The target is a Gcp-like domain-containing protein from Candidatus Magasanikbacteria.

Target sequence: MYIAIDTGENERIVFRFFSGKDWQRFEYPYQNEDALLVGLNELLKQHQAKLADITGLAVRVGKGRFTATRVAITMANTLAFALRIPVISYTESSPANLEKRLSETPSGQYAQAEYSAPASIGKK

Starting minibinder: MSEEEIERFKKFIEREIEEIIKEAKEAKDKSAKERMKAALKLLKKVVKTIIFDEKTAEYLTYYLEELEERLEKKIFEDD

Modelled complex:
Amino acid sequence: MYIAIDTGENERIVFRFFSGKDWQRFEYPYQNEDALLVGLNELLKQHQAKLADITGLAVRVGKGRFTATRVAITMANTLAFALRIPVISYTESSPANLEKRLSETPSGQYAQAEYSAPASIGKK
Amino acid sequence: MSEEEIERFKKFIEREIEEIIKEAKEAKDKSAKERMKAALKLLKKVVKTIIFDEKTAEYLTYYLEELEERLEKKIFEDD
């Protein structure tokens, strides 16, 4: 299955997953950065899946908080390293076309952090 | 897991940590610096939880602990 991670909202993480037909939505409360890993595990548990069942990852960049986005990228890249699966970044709010991009992406590349503005912590 | 794959992953991790330190040094808010330190601790947890090969996970966890100690000093020396 493919999983897309979106930290563009302050109060929740929006996960999306693709099992071959369409993308489904799963939200998890964002209390701290641990919510990324815990939320991913809850999504997998609800679908009776394991980390090893993930065949591709997407991480939304260019929106949301610096720390949340960076941790999401690190989690996705770490999982891609461990599973030897593709990982991509995207900027759109919708997961449309991500399944095609993932199917065309080789493993061994890593998503990188991108921000639409300089990090808000160090520049205003 | 091959040595080349491990080294590529370490380079990615080092780049991410250097960006966290850069943002912490540019931050005027002590709370922001503490959040960046929390991000470093979380990286270790992610590696330990996600990497299935226990020997690789132990090696990378040790590597991250050593790196964190050195880089933590950089974050707070300019305070």
């Amino acid at each position: 299955m493919y999983i897309a991670i979106d930290t563009g909202e302050n109060e929740r993480i929006v996960f999306r997953f693709f099992s071959g037909k369409d993308w489904q939505r799963f939200e998890y409360p964002y209390q701290n950065e641990d919510a990324l890993l815990v939320g991913l595990n809850e999504l997998l548990k609800q679908h009776q899946a394991k980390l090893a069942d993930i065949t591709g990852l997407a991480v939304r960049v260019g929106k949301g908080r610096f720390t949340a986005t960076r941790v999401a990228i690190t989690m996705a890249n770490t999982l891609a390293f461990a599973l030897r699966i593709p990982v991509i970044s995207y900027t759109e709010s919708s997961p449309a076309n991500l399944e095609k991009r993932l199917s065309e992406t080789p493993s061994g590349q890593y998503a990188q952090a991108e921000y639409s503005a300089p990090a808000s912590i160090g520049k205003k | 897991m091959s040595e080349e794959e491990i080294e590529r992953f370490k380079k990615f991790i080092e780049r991410e940590i250097e960006e966290i330190i850069k943002e912490a040094k540019e931050a005027k808010d002590k709370s922001a610096k503490e959040r960046m330190k929390a991000a470093l601790k979380l990286l270790k947890k992610v590696v330990k939880t996600i990497i299935f090969d226990e020997k690789t996970a132990e090696y990378l966890t040790y590597y991250l602990e050593e790196l964190e100690e050195r880089l933590e000093k950089k974050i707070f020396e300019d305070d």

Every structure and binding effect here is a prediction drawn from modelled interfaces, not a measurement.

## Mutant 1: Phe9→Pro + Glu26→Ser

In the binder's first helix, Phe9 rests against target Thr78, Phe81 and Tyr110, while Glu26 has no lasting partner. The mutant is far less likely to bind, by the model, and has no reliable placement. Proline removes the aromatic ring and disrupts helices, making it the likelier culprit, though neither mutation is tested alone.

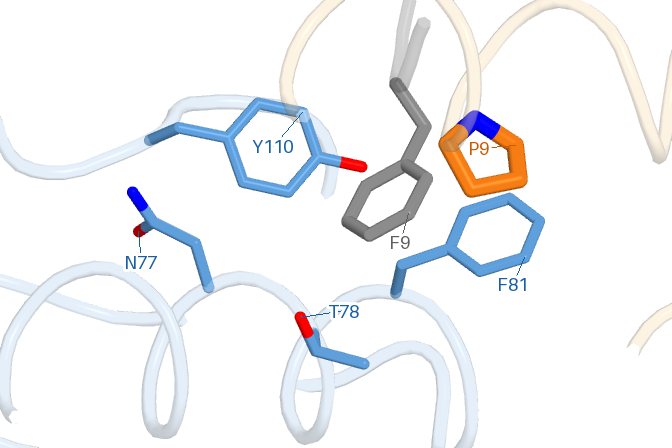
Phe9→Pro near target Thr78, Phe81 and Tyr110, with the old side chain gray, the new one orange and target residues blue. These views use one predicted model apiece and draw its polar contacts as dashes; the text goes by what most predictions agree on, which may be fewer bonds.

## Mutant 2: Leu43→Ile

Leu43, in the binder's second helix, touches target Thr74. Computed binding is essentially unchanged. Isoleucine keeps that contact, and binder Ile50 also reaches target Leu51 and Leu83. Either hydrophobic shape seems acceptable, and the starting design remains the current lead.

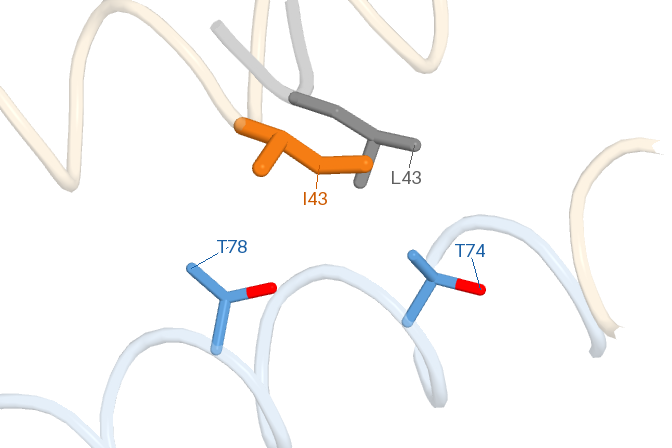
Leu43→Ile near target Thr74 and Thr78, with the old binder overlaid on the new pose.

## Mutant 3: Glu23→Val + Arg35→Phe

Glu23, in helix 1, contacts target Phe66 and Ala119; Arg35, in helix 2, has no consistent partner. The pair is predicted to bind about as well as the current lead and is not kept. Val23 retains target Phe66, and Phe35 meets Thr67, Arg70 and Val71. However, the binder repositions, and its Glu16 and Ile20 lose target Arg70. Gains and losses may cancel.

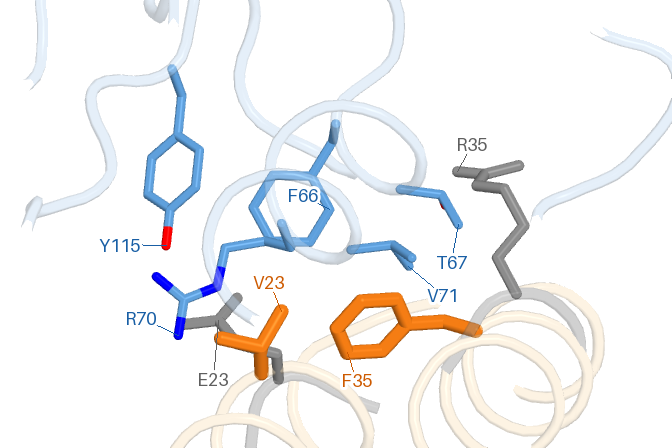
Glu23→Val + Arg35→Phe near target Phe66, Thr67, Arg70 and Val71, with the old binder overlaid on the new pose.

## Mutant 4: Glu5→Lys + Ile20→Arg

In helix 1, Glu5 forms a salt bridge with target Arg84, and Ile20 lies against target Arg70. Computed binding goes down sharply, and no convincing complex emerges. Each mutation puts a positive charge near a target arginine, so repulsion is plausible at either site.

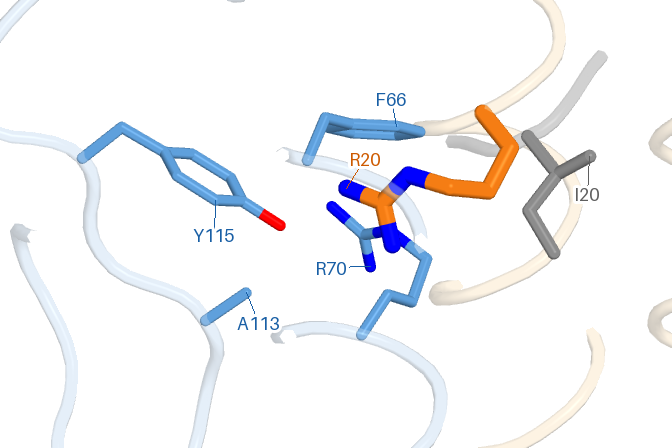
Ile20→Arg near target Phe66, Arg70 and Tyr115, with the mutant overlaid on the earlier pose.

## Mutant 5: Phe9→Tyr + Ile50→Leu

Phe9 touches target Thr78, Phe81 and Tyr110, and Ile50, in helix 2, touches target Leu79. This mutant is predicted to bind far better and becomes the current lead. Tyr9 preserves the ring contacts and adds a hydrogen bond to target Thr78. Leu50 trades Leu79 for the target's hydrophobic Leu51, Ala82 and Leu83. Both changes could help, but this comparison cannot divide the credit.

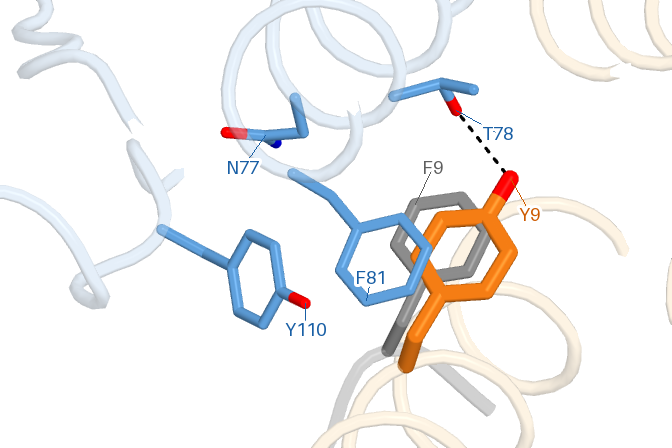
Phe9→Tyr near target Asn77, Thr78, Phe81 and Tyr110.

## Mutant 6: Glu5→Val

Glu5 still pairs with target Arg84. With valine there, the design is much less likely to bind, by the model. Val5 finds no stable partner, the binder moves, and its Tyr9 loses target Thr78. Binder Arg8 reaches target Phe81 but also approaches the like-charged Arg84. The salt bridge may help hold this end of the helix in position.

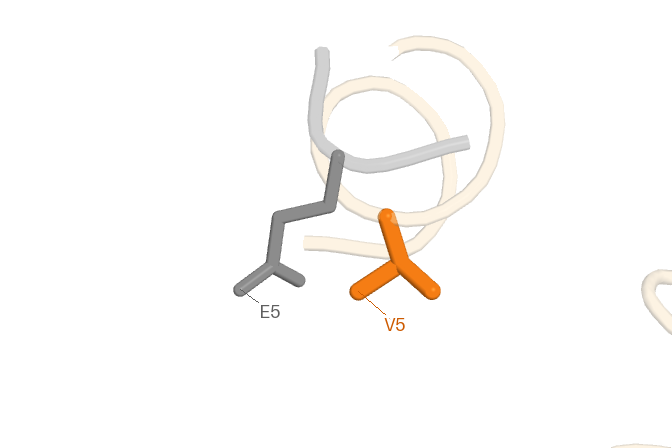
Glu5→Val, with the old binder overlaid on the new pose and no target residue close enough to draw.

## Mutant 7: Glu16→Asn

In the current lead, Glu16 of helix 1 only grazes target Arg70, Ile73 and Thr74. Computed binding nevertheless goes down steeply. Asn16 settles against target Thr74 and binder Leu50 gains target Leu79, but binder Phe12 loses target Asn77, and binder Lys41 loses its salt bridge to target Asp34. The contacts explain this poorly; removing negative charge near Arg70, or asparagine's low helix propensity, may matter.

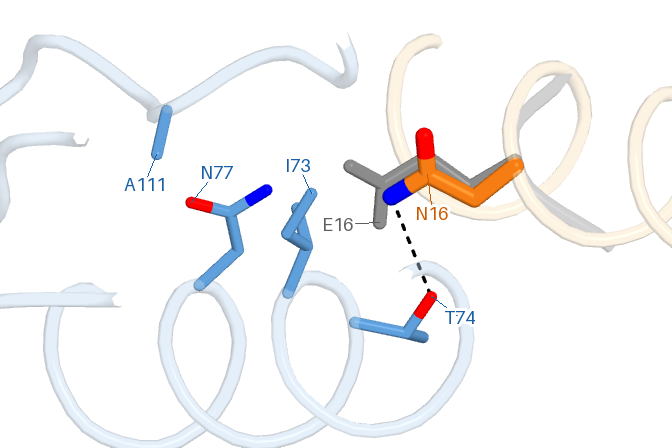
Glu16→Asn near target Ile73, Thr74 and Asn77.

## Mutant 8: Glu16→Asn + Glu23→His

Glu16 lies at the fringe of target Arg70, while Glu23 now forms a salt bridge with it. The mutant is predicted to bind far worse, and its position on the target is uncertain. Two acids near Arg70 are gone, but Asn16 is already costly alone, so histidine's share is unknown.

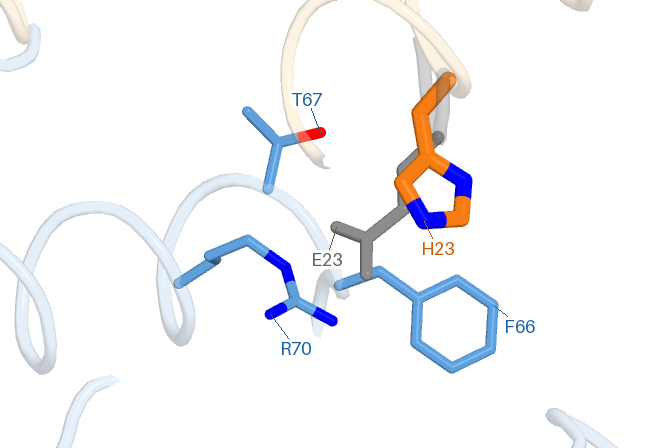
Glu23→His near target Phe66, Thr67 and Arg70, with the mutant overlaid on the earlier pose.

## Mutant 9: Glu5→Tyr + Ala38→Met

Glu5 bridges to target Arg84, and Ala38, in helix 2, sits against target Glu33. By the model, binding becomes much less likely. Tyr5 contacts target Phe81 and Gly108, Met38 only brushes Glu33, and binder Lys41 parts from target Asp34. Aromatic contact apparently cannot replace the charge pair, although methionine may contribute to the loss.

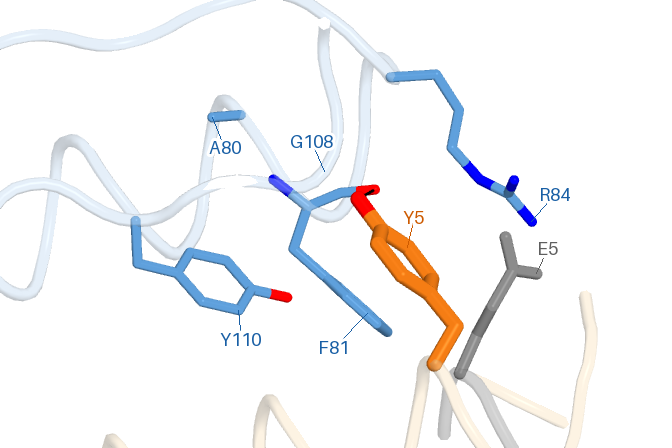
Glu5→Tyr near target Phe81, Arg84, Gly108 and Tyr110.

## Mutant 10: Glu23→Gln + Ala24→Tyr

Glu23 pairs with target Arg70; its neighbor Ala24 makes no regular target contact. Computed binding goes down a long way. Gln23 touches target Phe66 and Thr67, while Tyr24 touches Thr67 and hydrogen-bonds to Glu33. These additions seem not to repay the lost salt bridges, from binder Glu23 to Arg70 and from binder Lys41 to target Asp34.

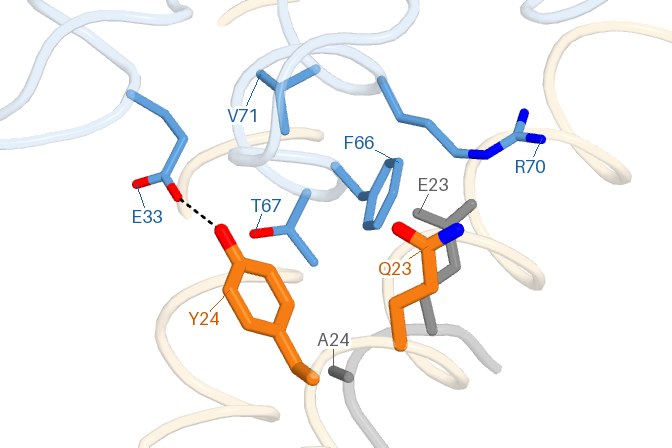
Glu23→Gln + Ala24→Tyr near target Glu33, Phe66, Thr67 and Arg70.

## Mutant 11: Tyr9→Leu + Glu23→Leu

Tyr9 hydrogen-bonds to target Thr78 and lies against Phe81 and Tyr110, while Glu23 bridges to target Arg70. The double mutant is predicted to bind much worse, with no dependable binding arrangement. Leucine offers no ring, hydroxyl or charge, so either substitution could be responsible.

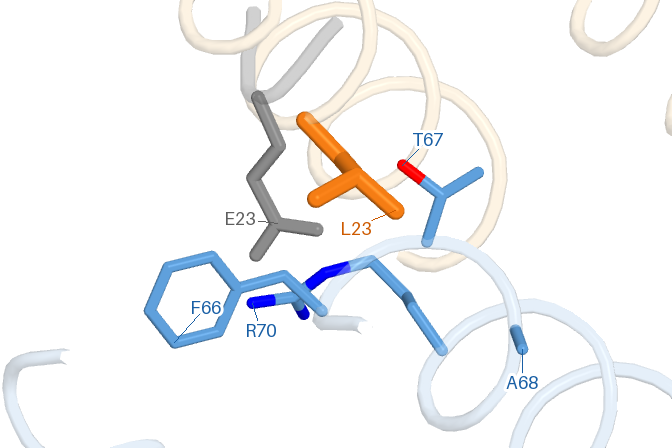
Glu23→Leu near target Phe66, Thr67 and Arg70, with the mutant overlaid on the earlier pose.

## Mutant 12: Glu16→Lys + Ala24→Arg

Glu16 skims target Arg70, Ile73 and Thr74, and Ala24 has no fixed partner. The model rates this mutant far less likely to bind and cannot place it with confidence. Added positive charge on the helix facing Arg70 probably causes repulsion.

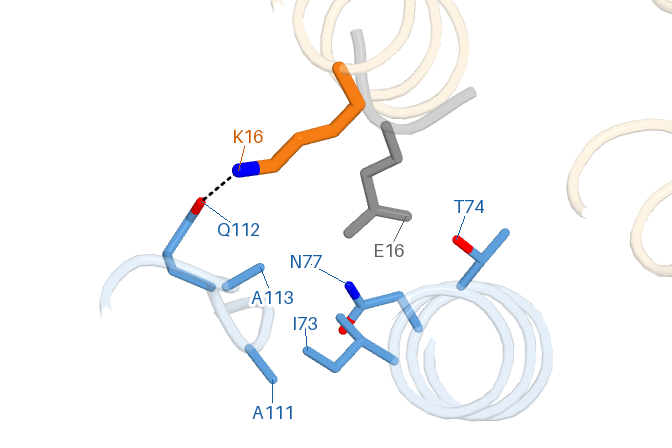
Glu16→Lys near target Ile73, Thr74 and Asn77.

## Mutant 13: Tyr9→Phe

This reversion removes the hydroxyl that bonds to target Thr78, leaving binder Leu50 in place. Computed binding goes down. Phe9 still touches target Thr78, Phe81 and Tyr110, and binder Phe12 and Glu19 gain target Thr74 and Arg70, respectively. Tyrosine therefore contributes in its own right, most likely through its hydrogen bond.

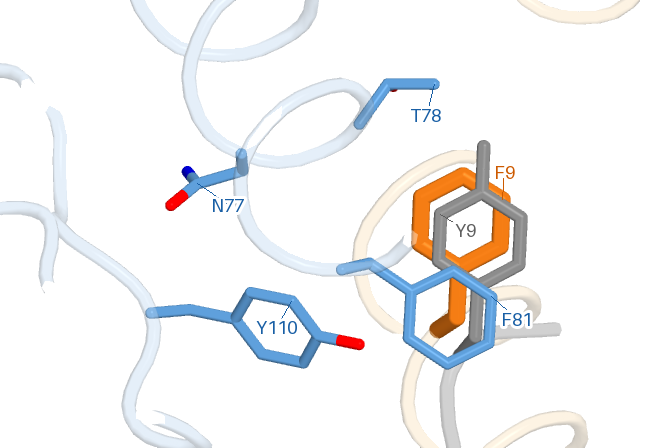
Tyr9→Phe near target Thr78, Phe81 and Tyr110.

## Mutant 14: Arg8→Tyr

Arg8, in helix 1, hydrogen-bonds to the backbone of target Gly108. The mutant is about as likely to bind as the current lead, by the model, and is not kept. Tyr8 leans on target Tyr110 instead, and binder Glu19 pairs with target Arg70. One peripheral contact seems to substitute for another.

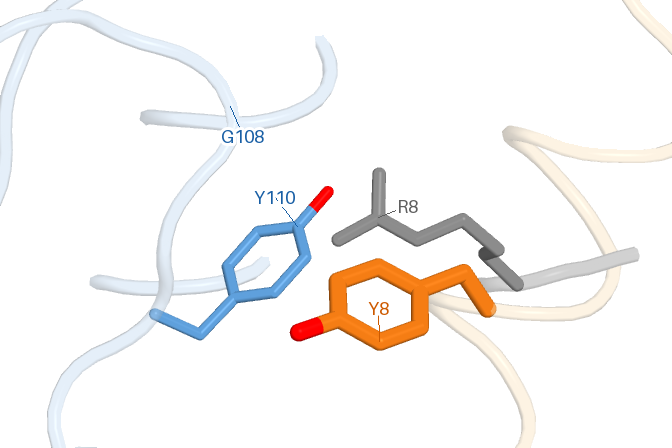
Arg8→Tyr near target Gly108 and Tyr110.

## Mutant 15: Val46→Ile

Val46, in helix 2, nestles among target Leu37, Thr78 and Leu79. Computed binding goes up, and this mutant becomes the current lead. Ile46 keeps those neighbors and also reaches target Met75, so its extra carbon probably fills the hydrophobic site more fully. Binder Ile13 gains target Thr74, and binder Glu19 bridges to target Arg70.

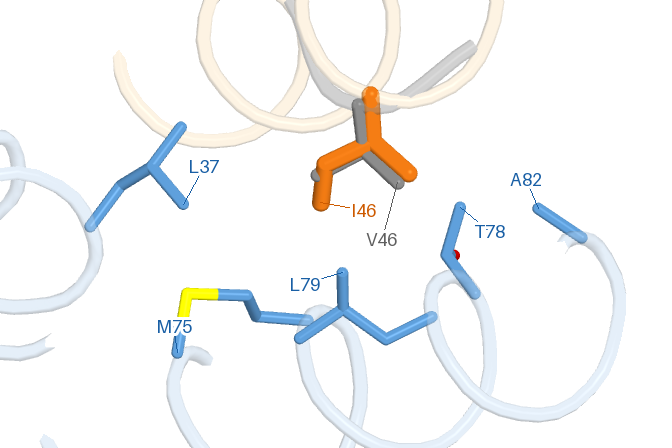
Val46→Ile near target Leu37, Met75, Thr78 and Leu79.

## Mutant 16: Glu5→Met

Glu5 retains its salt bridge to target Arg84. The methionine version is predicted to bind far worse. Met5 still touches Arg84 but cannot complement its charge, and binder Arg35 loses a salt bridge to target Glu33. Together with the other replacements here, this suggests that charge matters more than reach.

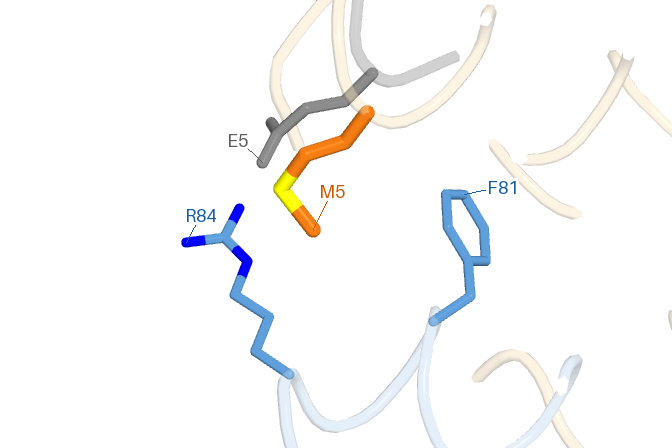
Glu5→Met near target Phe81 and Arg84.

## Mutant 17: Glu16→Asn + Glu19→Ala

In the current lead, both of these helix 1 glutamates form salt bridges with target Arg70. Computed binding goes down heavily. Ala19 still touches Arg70, but Asn16 only skims target Ile73 and Thr74. Binder Ile13 and Leu42 also lose target Thr74 and Glu33, respectively. Lost charge pairing is a likely cause, though alanine's own effect is not isolated.

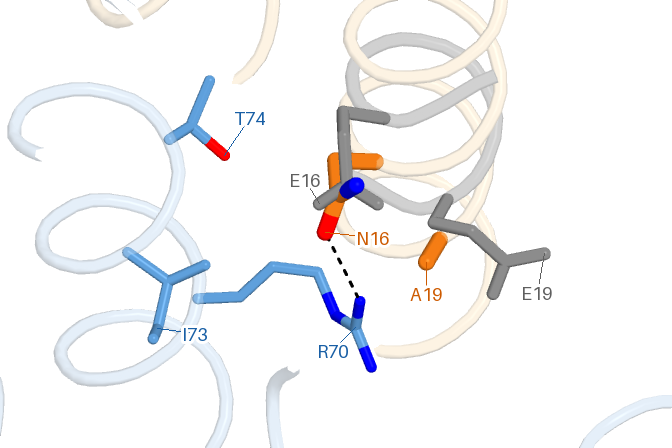
Glu16→Asn + Glu19→Ala near target Arg70, Ile73 and Thr74.

## Mutant 18: Arg15→Lys + Glu16→Asn

Arg15 has no persistent target partner, whereas Glu16 bridges to target Arg70. This pair is far less likely to bind, by the model. Lys15 just reaches target Gln112, Asn16 makes only glancing contacts, and binder Leu42 again loses target Glu33. Since position 15 keeps its charge and Asn16 is costly alone, losing the glutamate is the likelier cause.

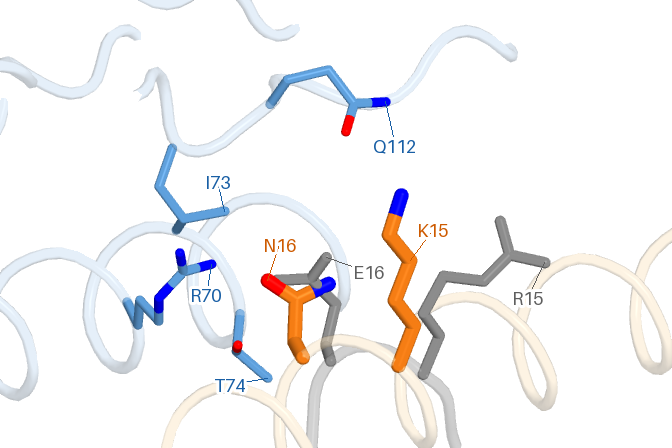
Arg15→Lys + Glu16→Asn near target Arg70, Ile73, Thr74 and Gln112.

## The resulting design

The best design overall is mutant 15, carrying Phe9→Tyr + Val46→Ile + Ile50→Leu. It is predicted to bind far better than the starting design, with a confidently modelled interface.

Final sequence: MSEEEIERYKKFIEREIEEIIKEAKEAKDKSAKERMKAALKLLKKIVKTLIFDEKTAEYLTYYLEELEERLEKKIFEDD

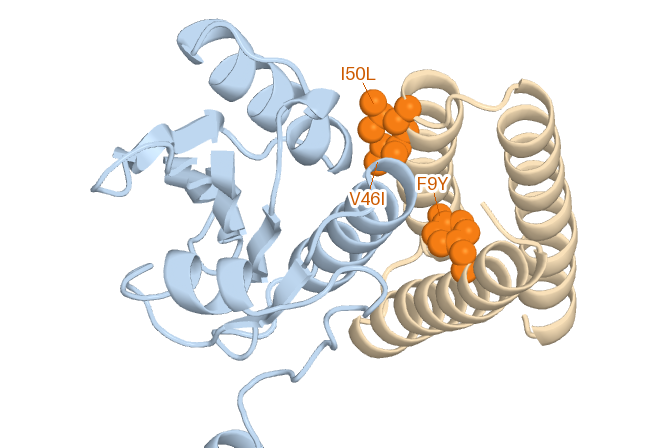
The whole final complex, with the target pale blue, the binder pale orange and side chains that differ from the start as orange spheres.

## What this target wants

The predictions favor a hydrophobic center flanked by matched charges. Binder position 9 does best with tyrosine, whose ring meets target Phe81 and which hydrogen-bonds to Thr78. On helix 2, isoleucine at 46 suits target Leu37, Met75, Thr78 and Leu79. Leucine at 50 fits against target Leu51, Ala82 and Leu83, although its separate benefit is not established.

Along helix 1, the predictions favor glutamate at 5 for target Arg84 and at 16 for target Arg70. Binder Glu19 and Glu23 also pair with Arg70, but the evidence is weaker: neither is changed alone, and Val23 is tolerated alongside Phe35. Position 43 accepts leucine or isoleucine, and position 8 arginine or tyrosine.

The changes to avoid, by the model, are removing the acid at 5 or 16 and, probably, putting proline in helix 1 or adding positive charge near the target's arginines. Across these mutants, new surface contacts rarely make up for a lost salt bridge.